A minibinder for a bacterial ester cyclase, mutation by mutation

A tryptophan on a loop marked the binding site on this target, a bacterial protein predicted to be an ester cyclase. The binder was a 65-residue miniprotein. All structures and outcomes here were computed, and none was tested by experiment.

Target sequence: MSIGKSPREVVEAFVEAVNAQDWRALETRVASGFVRHAADSGPPVLSDRSELVDFLRQEFRVFPDAVETIEDLLCEGDKVAVRHRFSGTQNGPLGEFPASGKRATADYIAIYRIEGGMIAESWVAWDNLSVLRQLGHG

Starting binder: MRRLRIVDAEADGEPYYVVVDEEGEVYKVIPKSVSYRKALEAVEEVAEDEEEYQALVSFPSGPLA

The predicted pose of the binder on its target:
Amino acid sequence: MSIGKSPREVVEAFVEAVNAQDWRALETRVASGFVRHAADSGPPVLSDRSELVDFLRQEFRVFPDAVETIEDLLCEGDKVAVRHRFSGTQNGPLGEFPASGKRATADYIAIYRIEGGMIAESWVAWDNLSVLRQLGHG
Amino acid sequence: MRRLRIVDAEADGEPYYVVVDEEGEVYKVIPKSVSYRKALEAVEEVAEDEEEYQALVSFPSGPLA
Repeated sequence: MSIGKSPREVVEAFVEAVNAQDWRALETRVASGFVRHAADSGPPVLSDRSELVDFLRQEFRVFPDAVETIEDLLCEGDKVAVRHRFSGTQNGPLGEFPASGKRATADYIAIYRIEGGMIAESWVAWDNLSVLRQLGHG
Repeated sequence: MRRLRIVDAEADGEPYYVVVDEEGEVYKVIPKSVSYRKALEAVEEVAEDEEEYQALVSFPSGPLA
């Protein structure tokens, strides 16, 4: 529940919760019916908040030291656009690719739609091939 | 002795996850159009135990956000 928070603050708190792996805090920023669209990544759609949490738990199993930083953030109406920077070391299998022990760093773009002080929907542009190449899989 | 892995595949422009063994034998085909939860359930149906399930659910990944 983020009563009184701006769209920017909602997204910043969401990123902080992800980095802390604080799923209870995350659930106060993300609507239960949340949908994520990420056509160029693993699962192309996450269909609700619990799927997002399940996905993130799995991602941290692959990249236990993962960190997201906000590099740019722009707000317009109910939308927040963020250039994220991901950094993490692959210490678990990633689909067909065994743990490499290598580090990847990637900038990517996400747009969040805020509704009722919560993230209701997002669209993500992510270059998975670039990450795989950095990990020695490409 | 099977060691299963999940790979990306595409047919007629539709993306899939495919569960295969080391010989290329197909154990499961999972359209990416199904929900993530349904995809995990499909993996659970093919996995013989918790260790194999955990090894398989590392789908080709995506961003944290």

Each step mutated the baseline, the best binder so far.

Step 1 was Val7His+Pro63Trp. Val7, on the binder's first strand, lay against target Glu96, while Pro63, in its tail, met target Arg36, Tyr108, Val124 and Trp126. With these mutations, binding would probably be compromised. The variant could not be placed reliably, perhaps because tryptophan crowded the tail, and the baseline stayed.

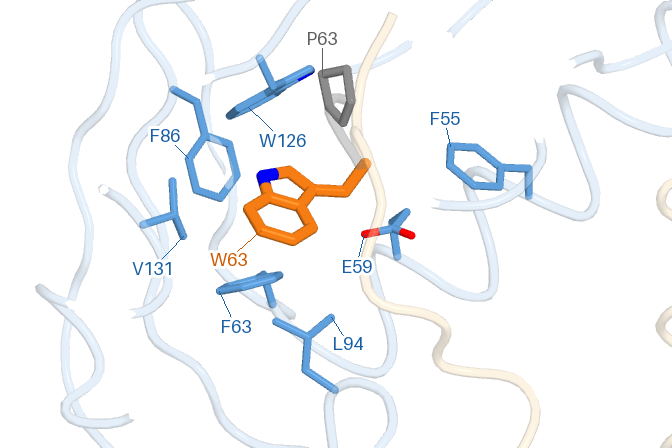
Pro63Trp, with the old side chain gray, the new one orange and target residues, including Phe86 and Trp126, blue. The close-ups each come from a single predicted structure, whose polar contacts are dashed; only those that persist from model to model count as bonds in the text.

Step 2 was Tyr17Phe+Ala55Arg. Tyr17, on the second strand, hydrogen-bonded to the backbone of target Gly42, and Ala55, on the second helix, grazed target Pro93. The predicted outcome was an essentially unchanged complex, so neither was kept. Phenylalanine lacked the bonding hydroxyl, but a new backbone bond from Arg55 to target Gly95 may have compensated.

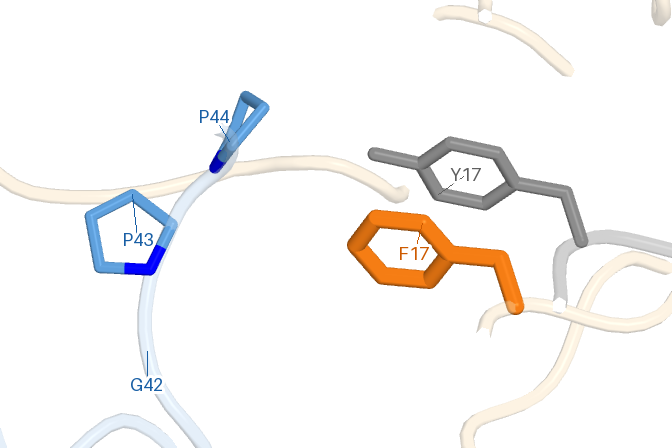
Tyr17Phe beside target Gly42, Pro43 and Pro44.

Step 3 was Glu14Arg+Val57Ile. Glu14, on the second strand, had no consistent partner, and Val57, on the second helix, brushed target Gln58. Engagement would likely be preserved, and the baseline stood. Isoleucine rested more fully on Gln58, apparently to little effect, while Arg14 remained unengaged.

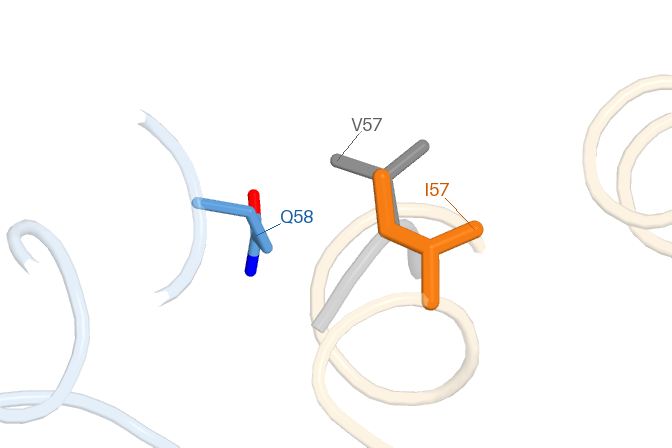
Val57Ile beside target Gln58.

Step 4, Tyr17Asp+Arg37Lys, replaced the tyrosine bonded to target Gly42 and a first-helix arginine bonded to target Ser50 and Glu51. Afterward, the modelled complex was less stable, with no dependable arrangement. Lysine may have lacked arginine's spread of hydrogen bonds, though the aspartate could equally have been responsible.

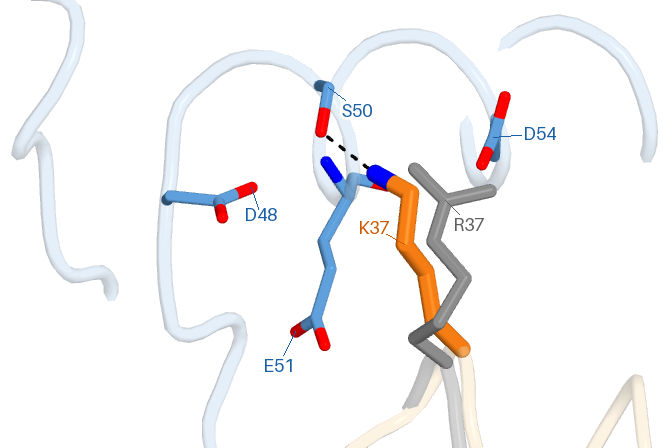
Arg37Lys near target Asp48, Ser50, Glu51 and Asp54.

Step 5, Arg37Glu+Leu64Glu, changed that arginine and a tail leucine nestled among target Val18, Leu56, Glu59, Phe60, Glu68 and Phe86. Binding would probably be severely compromised. No trustworthy placement emerged. Both positions had faced target glutamates, so charge repulsion was a plausible cause.

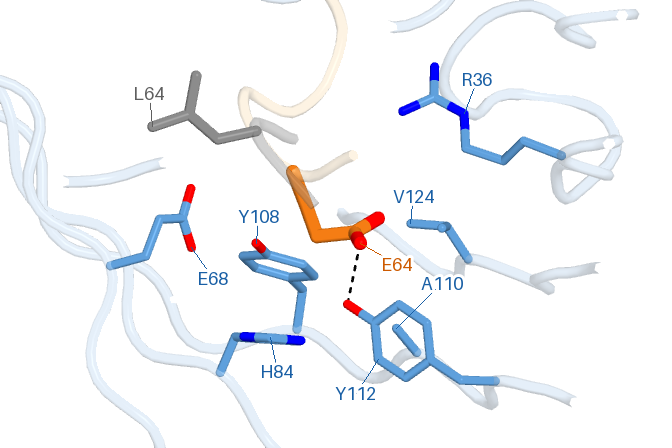
Leu64Glu near target Arg36, Glu68 and Tyr108.

Step 6, Leu64Arg+Ala65Leu, altered the same leucine and the terminal alanine, which touched target His84 and Tyr108. The pair left predicted stability about level and was not retained. Arg64 lay against target Val124 and Trp126, while Leu65 reached target Phe14, Val18 and Glu68. The tail seemed to adapt, with the new leucine partly replacing the old.

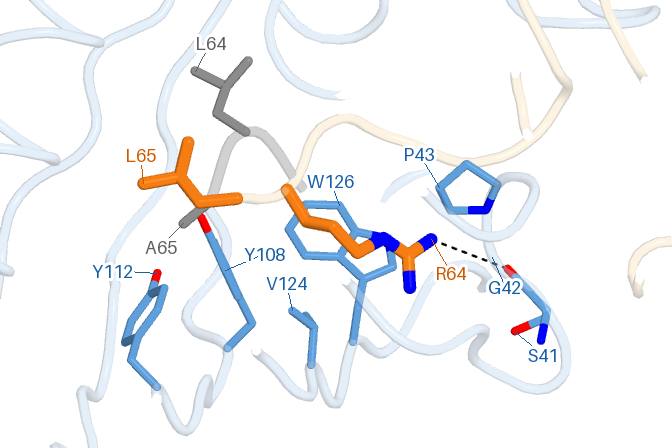
Leu64Arg+Ala65Leu near target Ser41, Tyr108, Val124 and Trp126.

Step 7, Val7Met+Tyr17Phe, revisited the strand contacts with target Glu96 and Gly42. Engagement was expected to hold, and the baseline remained. Both contacts faded, possibly offset by a new hydrogen bond from binder Gln54 to target Arg61.

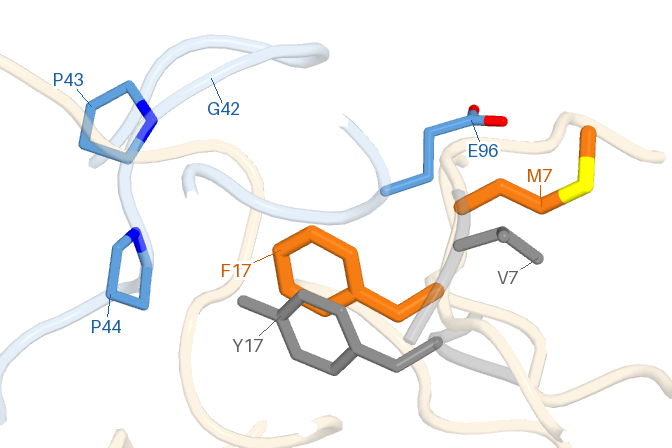
Val7Met+Tyr17Phe with target Gly42, Pro43, Pro44 and Glu96.

Step 8 was Ser35Ala+Phe59Met. Ser35, just before the first helix, lightly touched target Ser47 and Glu51, and Phe59, on the second helix, skimmed target Leu94 and Gly95. Following this change, the computed complex was much less stable and its geometry uncertain. Such faint contacts did not explain the loss.

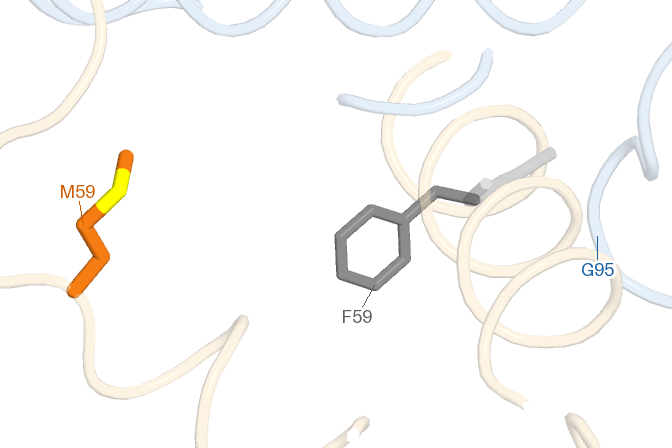
Phe59Met near target Gly95, with the variant overlaid on the earlier design's pose.

Step 9 was Tyr36His+Arg37His. Tyr36, on the first helix, lay across target Pro43, Leu46, Glu51, Asp54 and Phe55, beside the arginine's bonds to target Ser50 and Glu51. Binding would probably suffer greatly. The binder found no convincing position, suggesting that two shorter, mostly neutral histidines could not reproduce this anchor.

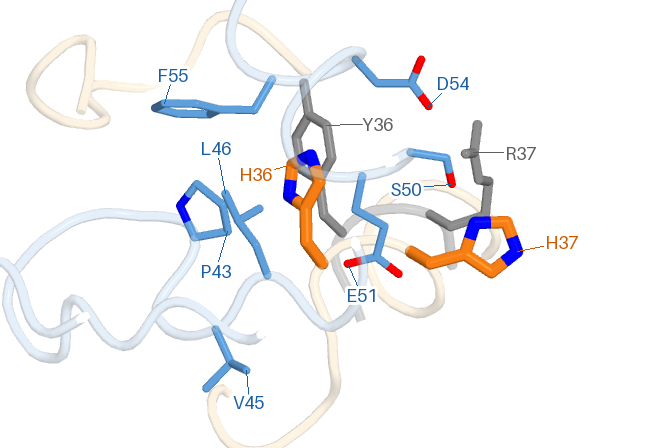
Tyr36His+Arg37His among target Leu46, Ser50, Glu51 and Phe55.

Step 10, Ile6Val+Tyr36Leu, changed the same tyrosine and a first-strand residue whose backbone bonded to target Glu96. The predicted outcome was strong destabilization, again without a reliable placement. Two losses involving Tyr36 hinted that its broad ring mattered, although neither isolated it.

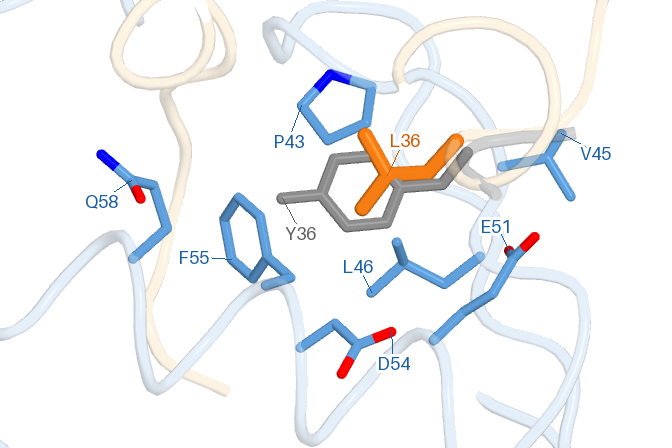
Tyr36Leu among target Pro43, Leu46, Asp54 and Phe55.

Step 11 was Ala55Arg+Pro60Phe, both on the second helix. Ala55 grazed target Pro93, and Pro60 rested on target Gly95. Engagement would likely be greatly enhanced, and this became the baseline. Arg55 lay against Pro93 and formed a salt bridge with target Glu96, which binder Arg5 gave up, while the phenylalanine met target Pro44. Aromatic rings pack well against proline. Since Ala55Arg had brought no gain alongside Tyr17Phe, the phenylalanine or the combination probably made the difference.

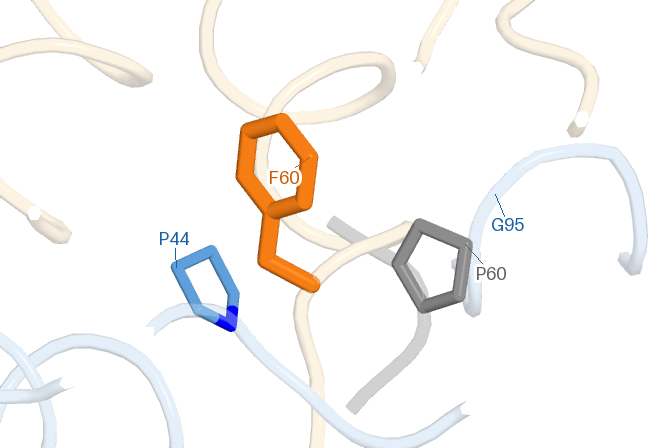
Pro60Phe with target Pro44 and Gly95.

Step 12 was Ala39Met+Leu64Ala. Ala39, on the first helix, brushed target Pro44, and Leu64 still occupied the pocket around target Leu56 and Phe86. Afterward, the modelled complex was more stable, and both mutations joined the baseline. Met39 only skimmed target Pro43 and Pro44. Ala64 settled against target Tyr108, Val124 and Trp126, with its backbone bonded to target Arg36. A small side chain may have let the tail seat more comfortably.

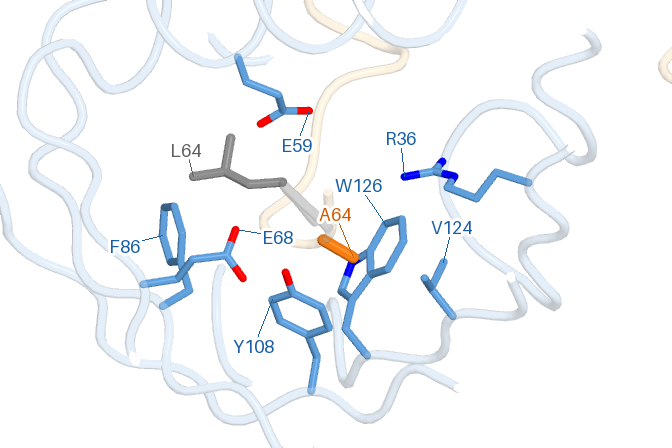
Leu64Ala among target Arg36, Phe86, Tyr108 and Trp126.

Step 13 was Arg5Gln+Met39Tyr. Arg5, on the first strand, leaned on target Glu96, and Met39 lay at the edge of the two target prolines. Binding would probably be badly compromised. Gln5 still touched Glu96 and Tyr39 met Pro44, while binder Lys32 and Tyr36 lost their proline contacts. Lost positive charge or crowding might have contributed, but the contacts did not clearly explain so large a drop.

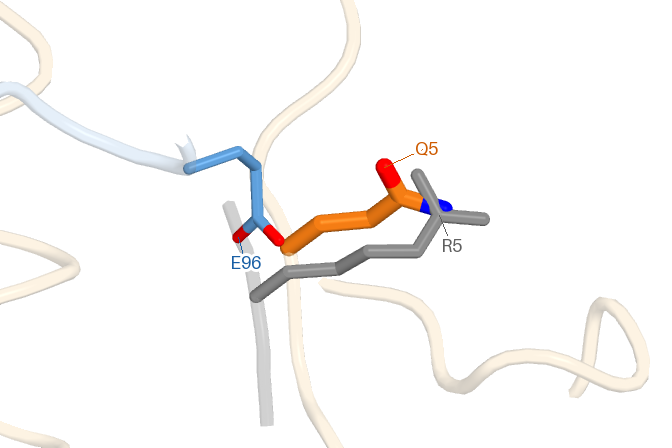
Arg5Gln beside target Glu96.

Step 14 was Phe60Tyr+Ala64Phe. Binder Phe60 now rested on target Pro43, and Ala64 on target Tyr108, Val124 and Trp126. The pair was predicted to destabilize the complex. Tyr60 kept its proline contact, but Phe64 entered the leucine's former pocket, and binder Ala65 lost target Phe14. Filling that pocket apparently undid the tail's newer seating, though the added hydroxyl could also have mattered.

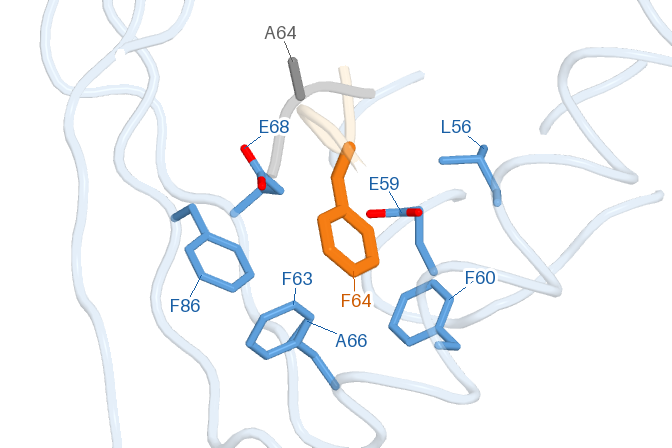
Ala64Phe among target Leu56, Glu59, Phe60 and Phe86.

Step 15 was Phe59Ser+Ala65Thr. Phe59 grazed target Gly95, while Ala65 touched target Phe14 and Val18 and bonded through its backbone to target Tyr108. Engagement would likely be preserved, and neither was adopted. Ser59 remained peripheral. Thr65 added hydrogen bonds to target Arg36 and Tyr112, but binder Ala64 lost its Arg36 bond, perhaps an even trade.

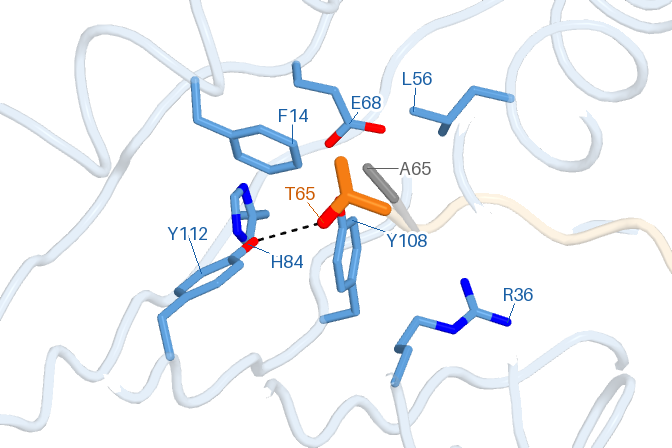
Ala65Thr near target Phe14, Arg36, Tyr108 and Tyr112.

Step 16 was Leu4His+Ser58Gln. Leu4, near the binder's N-terminus, brushed target Glu96, and Ser58, on the second helix, hydrogen-bonded to the backbone of target Pro93 and Gly95. The resulting complex was computed to be less stable. His4 had no lasting partner, the glutamine turned to target Gln58 and Val62, and binder Arg55 lost its salt bridge. Serine's short reach probably suited the target loop better.

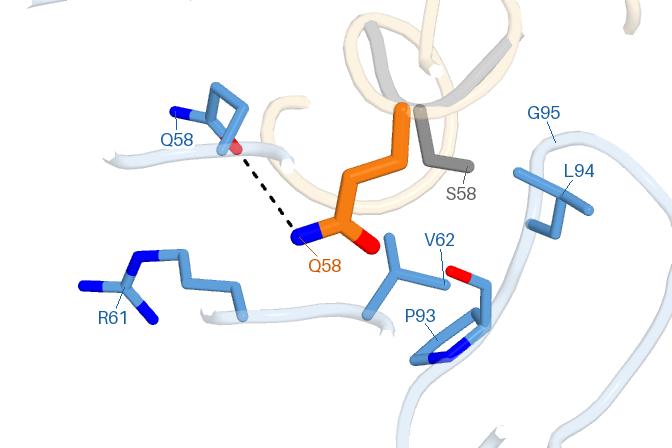
Ser58Gln with target Gln58, Val62, Pro93 and Gly95.

Step 17, Arg5Lys+Ala65Trp, changed the arginine against target Glu96 and the alanine against target Phe14 and Val18. Binding would probably be little affected, so the baseline stayed. Lys5 retained the charge and contact. Trp65 reached target Val18, Asn19, Leu56 and Phe60 and hydrogen-bonded to target Glu68, suggesting room at the terminus but little reward for filling it.

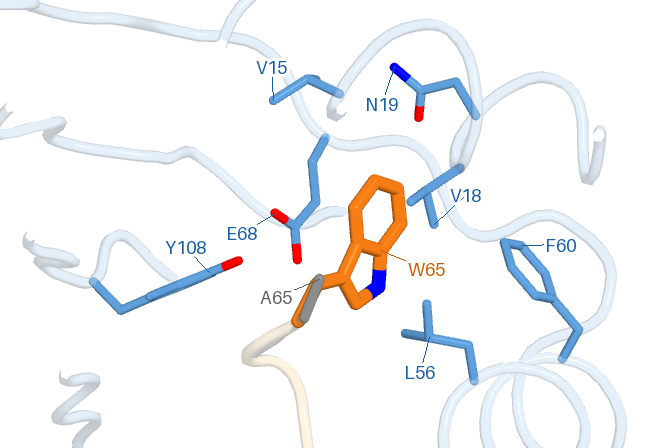
Ala65Trp among target Val18, Asn19, Leu56 and Glu68.

The best design carried Ala39Met+Ala55Arg+Pro60Phe+Leu64Ala, from steps 11 and 12. Its interface was modelled with confidence, and it was predicted to bind far better than the start.

Final binder: MRRLRIVDAEADGEPYYVVVDEEGEVYKVIPKSVSYRKMLEAVEEVAEDEEEYQRLVSFFSGPAA

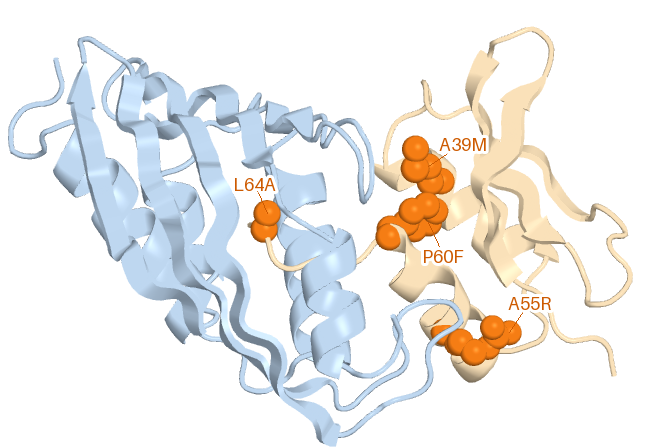
The final complex, with the target pale blue, the binder pale orange and side chains that differ from the start as orange spheres.

The predictions favored a binder that held three regions, although paired mutations left individual contributions uncertain. At the target's acidic helix and adjoining prolines, they favored a broad aromatic at binder Tyr36, a positive Arg37 toward target Asp48 and Glu51, and a phenylalanine at binder position 60. Along the target loop from Pro93 to Glu96, they favored a short hydrogen-bond donor at binder Ser58 and positive charge at position 55, and possibly at 5. Beside target Trp126, they favored a compact tail of Pro63 and Ala64, while binder position 65 accepted varied sizes. The changes they discouraged were replacing binder Tyr36 or Arg37, lengthening Ser58, placing acidic side chains near the target's glutamates, and adding large aromatics at binder positions 39, 63 or 64.